# Designing a nanobody against YoeB

The surface this nanobody covers combines a helical face with a neighbouring strand. It belongs to the target, a putative mRNA interferase YoeB from Bacteroidota. All structures and binding effects described here come from computation and should not be taken as measurements.

Target sequence: MEVVYKEKALKDLLYWKKSGDLNAQHKISKLVYDIQLHPKTGLGKPEELKYELSGLWSRKIDKKNRLIYEIHKDCIHILSMLGHYSDK

Starting nanobody: QVQLVESGGGSVQAGGSLRLSCAASGQTSDLQIMGWFRQAPGKEREGVAALLVLTRSKYYADSVKGRFTVSLDNAKNTVYLQMNSLKPEDTALYYCAASERLTSKPLDPEQYEYWGQGTQVTVSA

The two are predicted to dock like this:
């Protein structure tokens, strides 16, 4: 499945690359690969989100950060990978 | 400043294989994406394959999917293009490119800042 990074996700990739947090960077890379193989199961405690976030999925990067994505027929849209979806 | 040096081009018969290499040197730590482009005589430069450095997400032109594979050896700052099942239509000057910018269009040559000099690939019938 192809991976499409939305604008926020592109900014978050730049943040992580510049952060020097190699553990988070490796986790993000593994999560993206895992999502491509089985978008609803696997690494990072996959969770389908509810209410106003219904239709979106989450994978855990670390305690404070989640990777948020949307599953499409032939591709995965990554929406963000910095922060937690319950934070404002 | 980033310098890109391609190698591995040459002549091969249709159905054959070649592996291109592109070594990046200089200030490479900020590179976000690396890609391969090609230009045949009388045609515009077109995207062939690209790879995001952090996630290793890969993108291919439809004309090469299933035949070409892009990969990165990050320790050597070297991107590769494995070309299998080559066709005469693949004959072109192949360029390595890289950018410090992130892009939603990874196969668009206008998104790339750094370019190699190119390596010729010639596929005979």
């Amino acid at each position: 499945m192809e991976v499409v990074y939305k604008e926020k996700a592109l900014k978050d990739l730049l943040y992580w690359k510049k952060s020097g947090d190699l553990n988070a960077q490796h986790k993000i890379s593994k999560l993206v690969y895992d999502i491509q193989l089985h978008p609803k199961t696997g690494l990072g405690k996959p969770e389908e989100l509810k209410y106003e976030l219904s239709g979106l999925w989450s994978r855990k990067i670390d305690k404070k950060n989640r990777l948020i994505y949307e599953i499409h027929k032939d591709c995965i849209h990554i929406l963000s990978m910095l922060g937690h979806y319950s934070d404002k | 400043q980033v310098q890109l040096v391609e190698s591995g081009g040459g002549s091969v018969q249709a159905g054959g294989s070649l592996r291109l290499s592109c070594a990046a040197s200089g200030q490479t730590s900020d590179l976000q994406i690396m890609g391969w482009f090609r230009q045949a005589p009388g045609k515009e430069r077109e995207g062939v394959a690209a790879l995001l450095v952090l996630t290793r997400s890969k993108y291919y032109a439809d004309s090469v999917k299933g035949r070409f594979t892009v990969s990165l050896d990050n320790a050597k700052n070297t991107v590769y293009l494995q070309m299998n099942s080559l066709k005469p239509e693949d004959t072109a000057l192949y360029y390595c490119a890289a950018s410090e910018r992130l892009t939603s269009k990874p196969l668009d040559p206008e998104q790339y800042e750094y370019w190699g000099q190119g390596t010729q690939v010639t596929v005979s019938a």

Numbering is sequential along each chain, with no antibody scheme applied. Every mutation is in the binder, whose three recognition loops are CDR1, CDR2 and CDR3. Each round is compared with the template, meaning the best design so far.

## CDR2 and the edge of CDR3

Round 1. Estimate whether leucine 54 to histidine, together with threonine 103 to leucine, improves, impairs or maintains binding.

Prediction: It likely impairs binding severely. In the template, CDR2's Leu54 nestles among target Leu13, Trp16, Lys17, Gln25 and Ile28, while CDR3's Thr103 only grazes target Leu10. The variant cannot be placed reliably on the target. A polar histidine may suit this largely hydrophobic patch poorly, but neither mutation can be blamed alone.

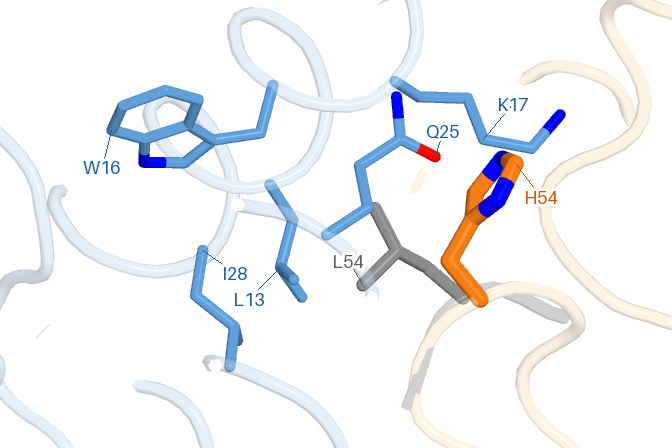
Leucine 54 to histidine, overlaid on the earlier design's pose, with the old side chain gray, the new one orange, and target Leu13, Trp16, Lys17, Gln25 and Ile28 blue. In every panel, a dashed line is a polar contact in that particular model; the text follows the consensus of the predictions, so the two can differ.

Round 2. Does leucine 54 to phenylalanine make the binder stick better?

Prediction: No, modelled binding is far worse. Phe54 keeps four of leucine's partners and gains a backbone hydrogen bond to target Ser29, but loses target Ile28. Hydrophobicity alone seems insufficient, and a flat ring probably fits less well than a branched chain.

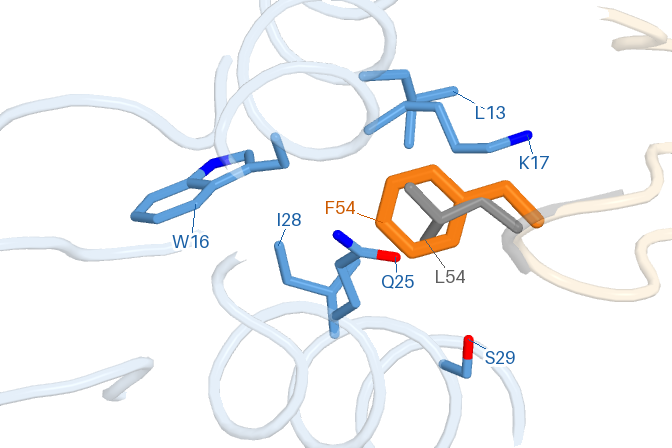
Leucine 54 to phenylalanine, with target Leu13, Trp16, Lys17, Gln25, Ile28 and Ser29.

Round 3. Tell me if serine 104 to glutamate compromises binding.

Prediction: No, computed binding stays about level. Ser104 in CDR3 just brushes target Leu10, whereas Glu104 forms a salt bridge with target Lys6 and a hydrogen bond to the backbone of target Glu7. The cost of stripping water from charged groups may cancel the gain. The template keeps serine.

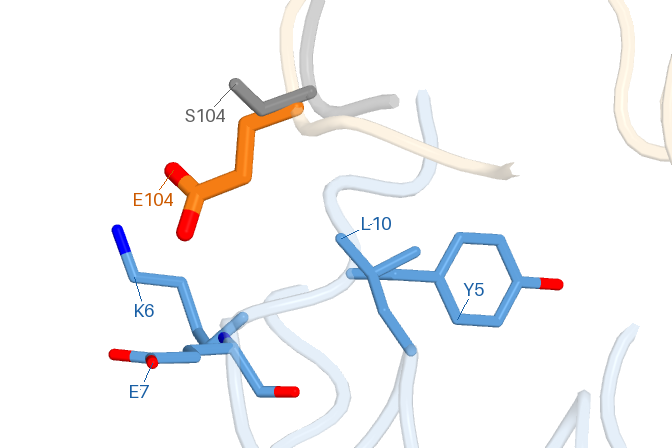
Serine 104 to glutamate, with target Tyr5, Lys6, Glu7 and Leu10.

Round 4. True or false: the serine 57 to threonine variant binds less tightly than the template.

Prediction: True, it is expected to bind less tightly. Both residues at this CDR2 position hydrogen-bond to and lie against target Tyr5, on the strand. The contacts do not explain the loss, though threonine's extra methyl group may be awkward to accommodate.

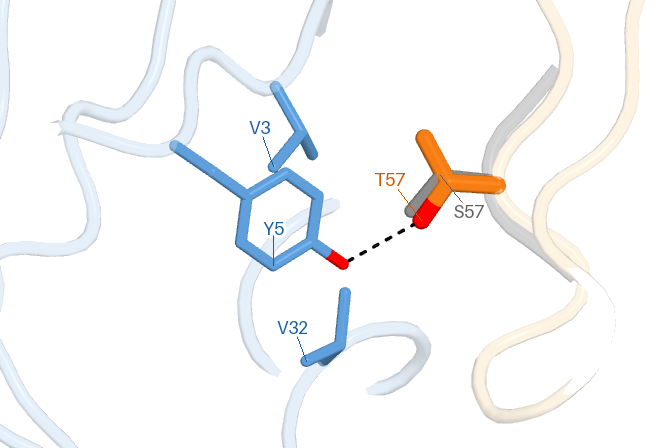
Serine 57 to threonine, with target Val3, Tyr5 and Val32.

## The rim along the target's helices

Round 5. Estimate whether leucine 31 to isoleucine, together with threonine 103 to serine, improves, impairs or maintains binding.

Prediction: The pair likely improves binding, and both mutations enter the template. In CDR1, Leu31 makes a backbone hydrogen bond to target Lys17, which Ile31 only grazes. Ser103, like threonine, has minimal contact with target Leu10. Nothing here accounts for the gain, and the credit cannot be divided.

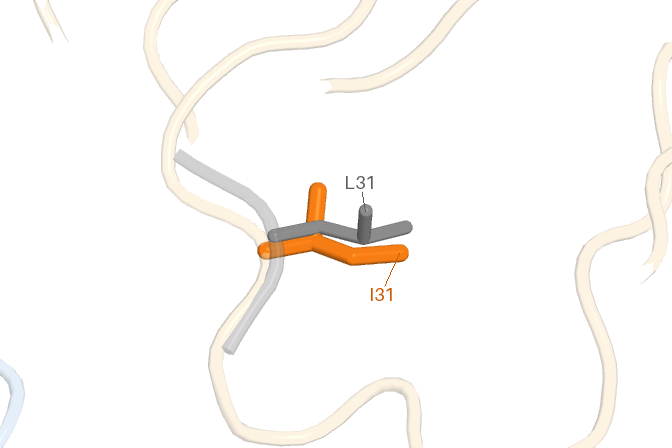
Leucine 31 to isoleucine, with no target residue near enough to draw.

Round 6. Does isoleucine 31 to alanine help the binder hold on?

Prediction: No, it makes modelled binding worse. Ala31 recovers the backbone hydrogen bond to target Lys17, but binder Val53 stops resting against that lysine. A larger side chain at 31 may help support the neighbouring loop.

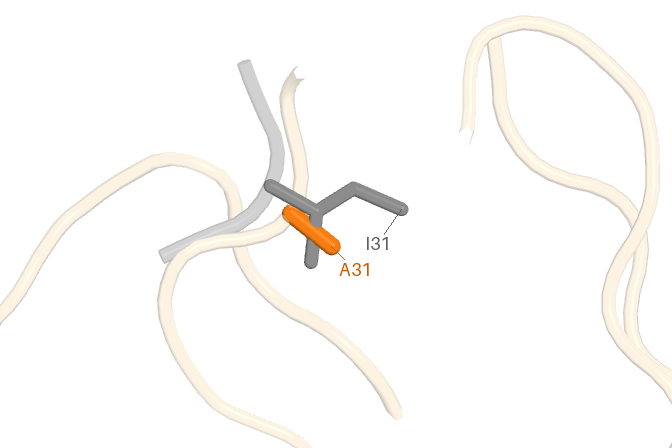
Isoleucine 31 to alanine, with no target residue in drawing range.

Round 7. Tell me if arginine 56 to proline compromises binding.

Prediction: Yes, predicted binding is badly compromised. Arg56 in CDR2 scarcely touches target Ser29, yet the proline variant has no dependable pose. Proline restricts the backbone and lacks an amide hydrogen, so it may distort the loop between Thr55 and Ser57, both partners of target Tyr5.

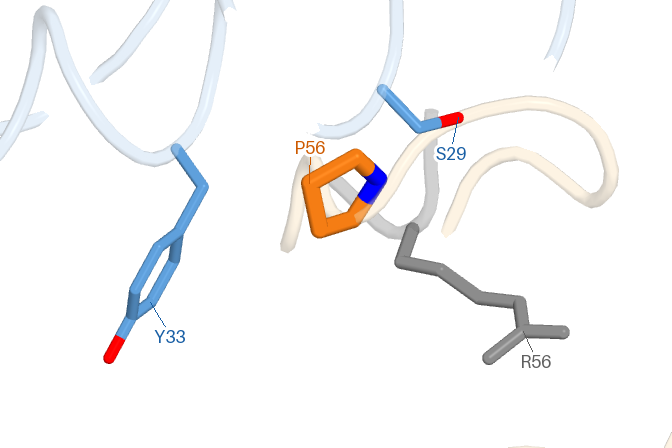
Arginine 56 to proline, with target Ser29 and Tyr33.

## CDR2 beside target Tyr5

Round 8. True or false: the leucine 52 to isoleucine variant binds less tightly than the template.

Prediction: False, it is computed to bind more tightly, and Ile52 joins the template. Both side chains lean on target Tyr5, so the contacts offer no clear reason. Branching closer to the backbone may refine the fit or steady CDR2.

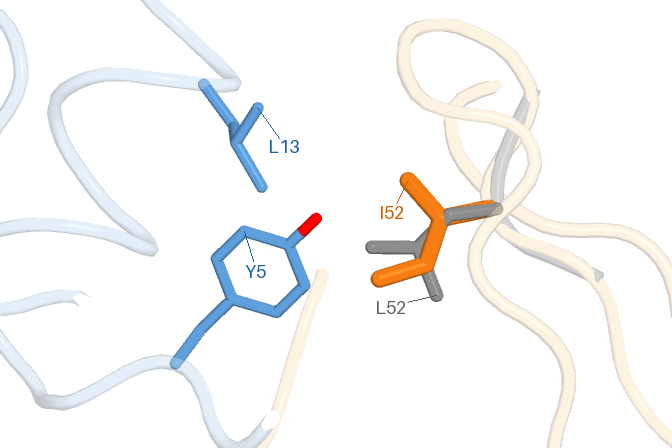
Leucine 52 to isoleucine, with target Tyr5 and Leu13.

Round 9. Estimate whether threonine 55 to isoleucine improves, impairs or maintains binding.

Prediction: It likely impairs binding greatly. Thr55 both packs against target Tyr5 and hydrogen-bonds to it, while the Ile55 variant finds no convincing placement. Isoleucine retains the branching but is larger and has no hydroxyl, suggesting a need for a small polar residue.

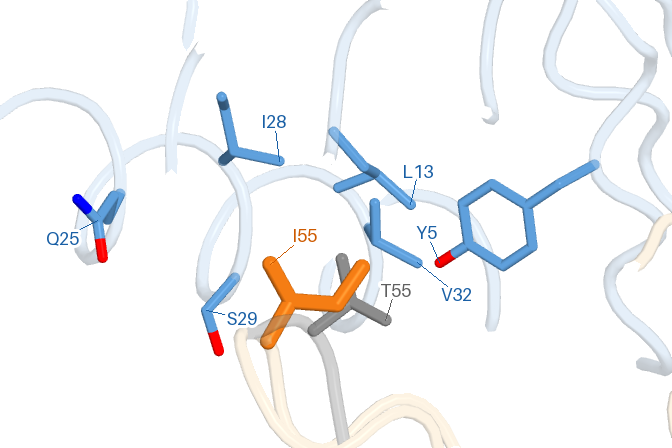
Threonine 55 to isoleucine, with target Tyr5, Leu13, Gln25, Ile28, Ser29 and Val32.

## CDR3 and the target's strand

Round 10. Does serine 103 to isoleucine give the binder a better grip?

Prediction: No, expected binding is much worse. Ile103 makes only the same glancing contact with target Leu10, and binder Gln32 loses its packing against target Leu14. Bulk here may displace neighbouring loops, which would also be consistent with the Leu103 variant in round 1.

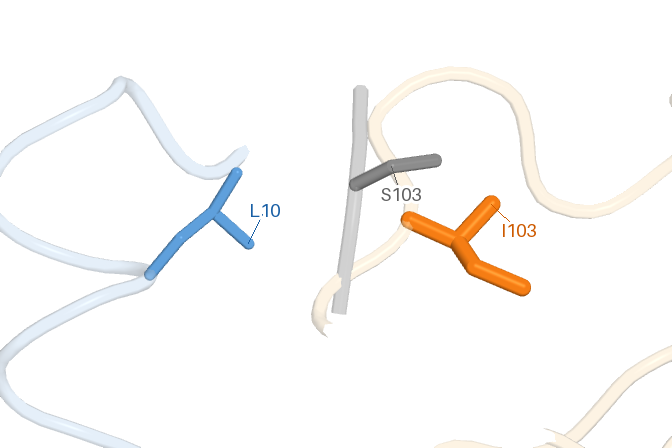
Serine 103 to isoleucine, with target Leu10.

Round 11. Tell me if arginine 101 to lysine compromises binding.

Prediction: No, modelled binding is essentially intact. Neither residue at this CDR3 position makes lasting contact with the target, and the positive charge is conserved, so little is likely to change. Arg101 stays.

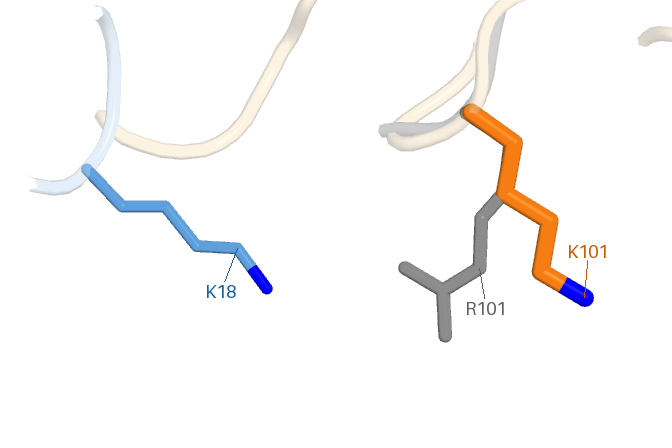
Arginine 101 to lysine, with target Lys18.

Round 12. True or false: the serine 57 to tyrosine variant binds less tightly than the template.

Prediction: True, and the computed loss is large. Tyr57 reaches target Val3, Tyr5 and Gln36 and hydrogen-bonds to the Val3 backbone. However, serine's bond to target Tyr5 disappears, as does binder Tyr59's bond to Val3. The new ring seems to take over a neighbour's role while abandoning its own.

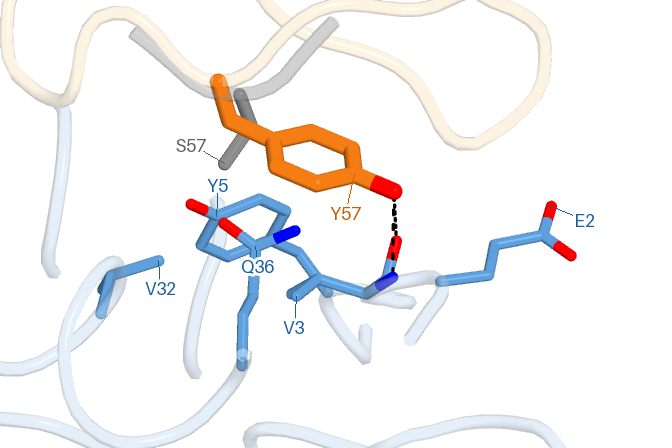
Serine 57 to tyrosine, with target Glu2, Val3, Tyr5, Val32 and Gln36.

Round 13. Estimate whether proline 106 to tyrosine improves, impairs or maintains binding.

Prediction: It likely improves binding, and Tyr106 is carried forward. Pro106 in CDR3 has no stable contact with the target, whereas tyrosine settles against target Leu10. Its ring probably extends the hydrophobic cover that binder Leu102 already gives this helix.

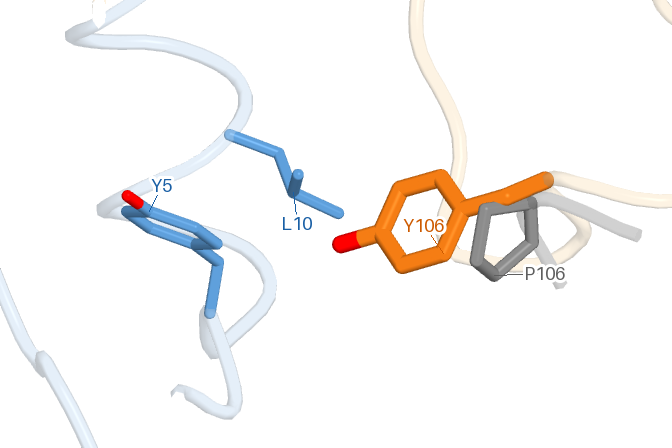
Proline 106 to tyrosine, with target Tyr5 and Leu10.

## Across the strand and helical face

Round 14. Does serine 57 to glutamate make the binder stick better?

Prediction: No, predicted binding is far worse. Serine hydrogen-bonds to target Tyr5, but with glutamate no trustworthy complex emerges. A longer, charged side chain may fit poorly beside the nonpolar target Val3 and Val32.

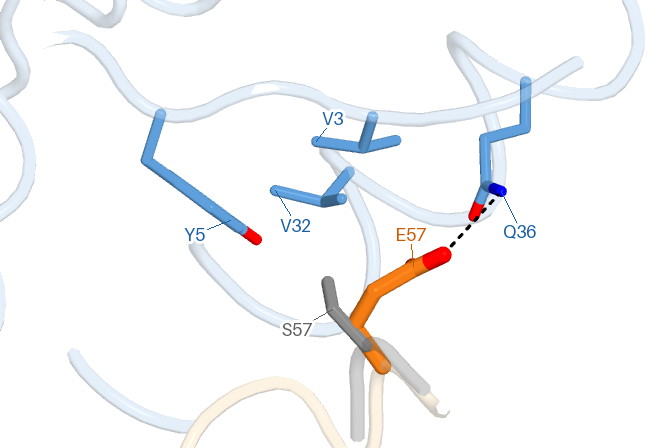
Serine 57 to glutamate, with target Val3, Tyr5, Val32 and Gln36.

Round 15. Tell me if serine 57 to isoleucine compromises binding.

Prediction: Yes, modelled binding suffers heavily. Ile57 packs against target Val3, Tyr5 and Val32 but cannot keep the hydrogen bond to Tyr5. Since threonine keeps that bond and still does worse than serine, both small size and a hydroxyl appear to matter.

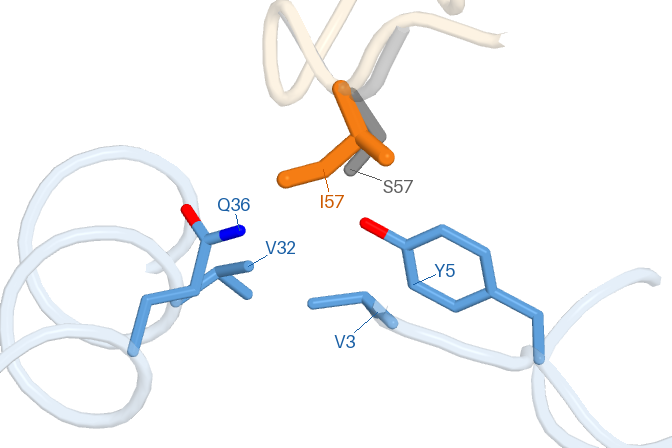
Serine 57 to isoleucine, with target Val3, Tyr5, Val32 and Gln36.

Round 16. True or false: the tyrosine 59 to glycine variant binds less tightly than the template.

Prediction: True, it is expected to bind far less tightly. Tyr59 in CDR2 hydrogen-bonds to the backbone of target Val3, while Gly59 holds no persistent contact. Glycine probably removes an anchor on the strand and may also loosen the binder's backbone.

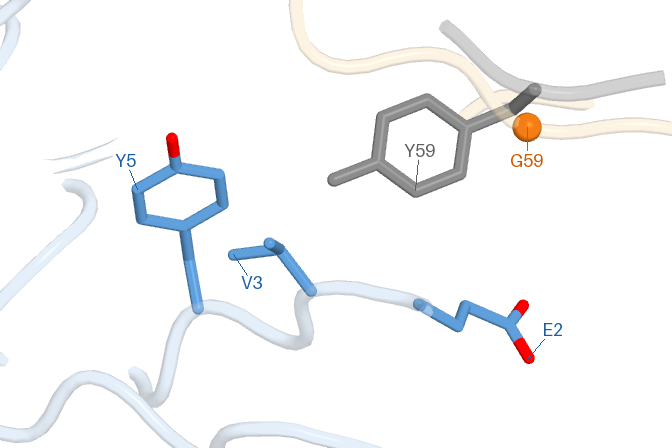
Tyrosine 59 to glycine, with target Glu2, Val3 and Tyr5.

Round 17. Estimate whether isoleucine 52 to valine, together with threonine 55 to leucine, improves, impairs or maintains binding.

Prediction: The pair likely impairs binding sharply. In this template, Ile52 touches target Tyr5 and Leu13, and Thr55 hydrogen-bonds to Tyr5. The variant has no reliable pose. Losing the hydroxyl at 55 echoes round 9, but the shorter valine may contribute too.

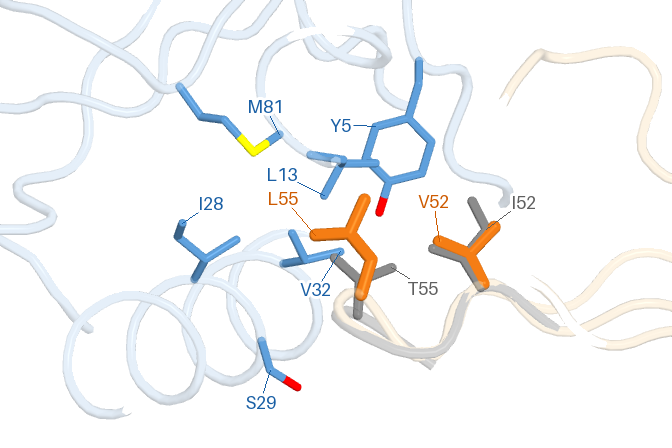
Threonine 55 to leucine and isoleucine 52 to valine, overlaid on the earlier design's pose, with target Tyr5, Leu13, Ile28, Ser29, Val32 and Met81.

Round 18. Does glutamine 32 to alanine strengthen the binder's hold?

Prediction: No, computed binding stays roughly where it was. Gln32 in CDR1 lies against target Leu14 and Lys17, while alanine merely skims Leu14. Binder Ser29 and Val53 also lose their contacts with target Lys17. These contacts may therefore contribute little, though the template retains Gln32.

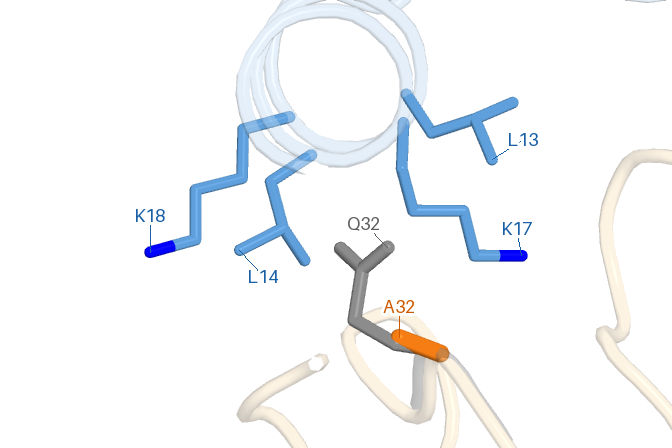
Glutamine 32 to alanine, with target Leu13, Leu14, Lys17 and Lys18.

## What the target wants

The best design is the template from round 13, carrying leucine 31 to isoleucine, leucine 52 to isoleucine, threonine 103 to serine and proline 106 to tyrosine. It is predicted to bind far better than the starting nanobody, with a confidently modelled interface.

Final nanobody: QVQLVESGGGSVQAGGSLRLSCAASGQTSDIQIMGWFRQAPGKEREGVAALIVLTRSKYYADSVKGRFTVSLDNAKNTVYLQMNSLKPEDTALYYCAASERLSSKYLDPEQYEYWGQGTQVTVSA

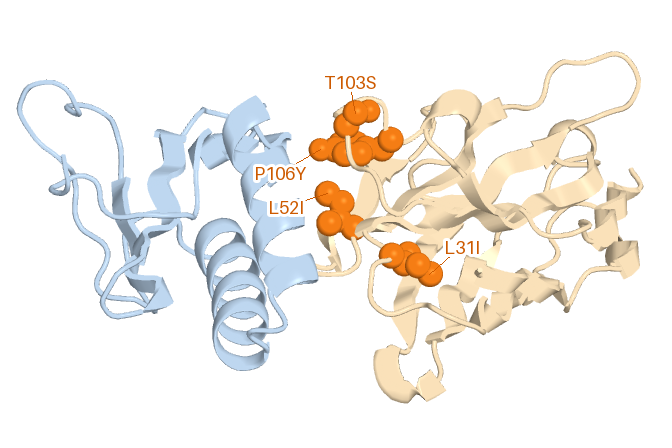
The whole final complex, with the target pale blue, the binder pale orange and side chains that differ from the start as orange spheres.

The predictions favor an interface carried mainly by CDR2. On the helical face, they favor leucine at binder position 54, among target Leu13, Trp16, Lys17, Gln25 and Ile28. On the strand, they favor the small hydroxyl side chains of binder Thr55 and Ser57 for target Tyr5, with Ile52 packed alongside and Tyr59 bonding to the target Val3 backbone.

In CDR3, the models favor tyrosine at 106, covering target Leu10 alongside binder Leu102, which is never varied. They also prefer a small residue at binder position 103 and isoleucine over alanine at 31. Binder positions 32, 101 and 104 tolerate the substitutions tried.

The predictions argue against rings at binder position 54, larger nonpolar residues at 55 and 103, proline at 56, anything bigger than serine at 57, and glycine at 59. Extra contacts alone do not ensure better predicted binding, especially when they replace the hydrogen bonds to the target's strand.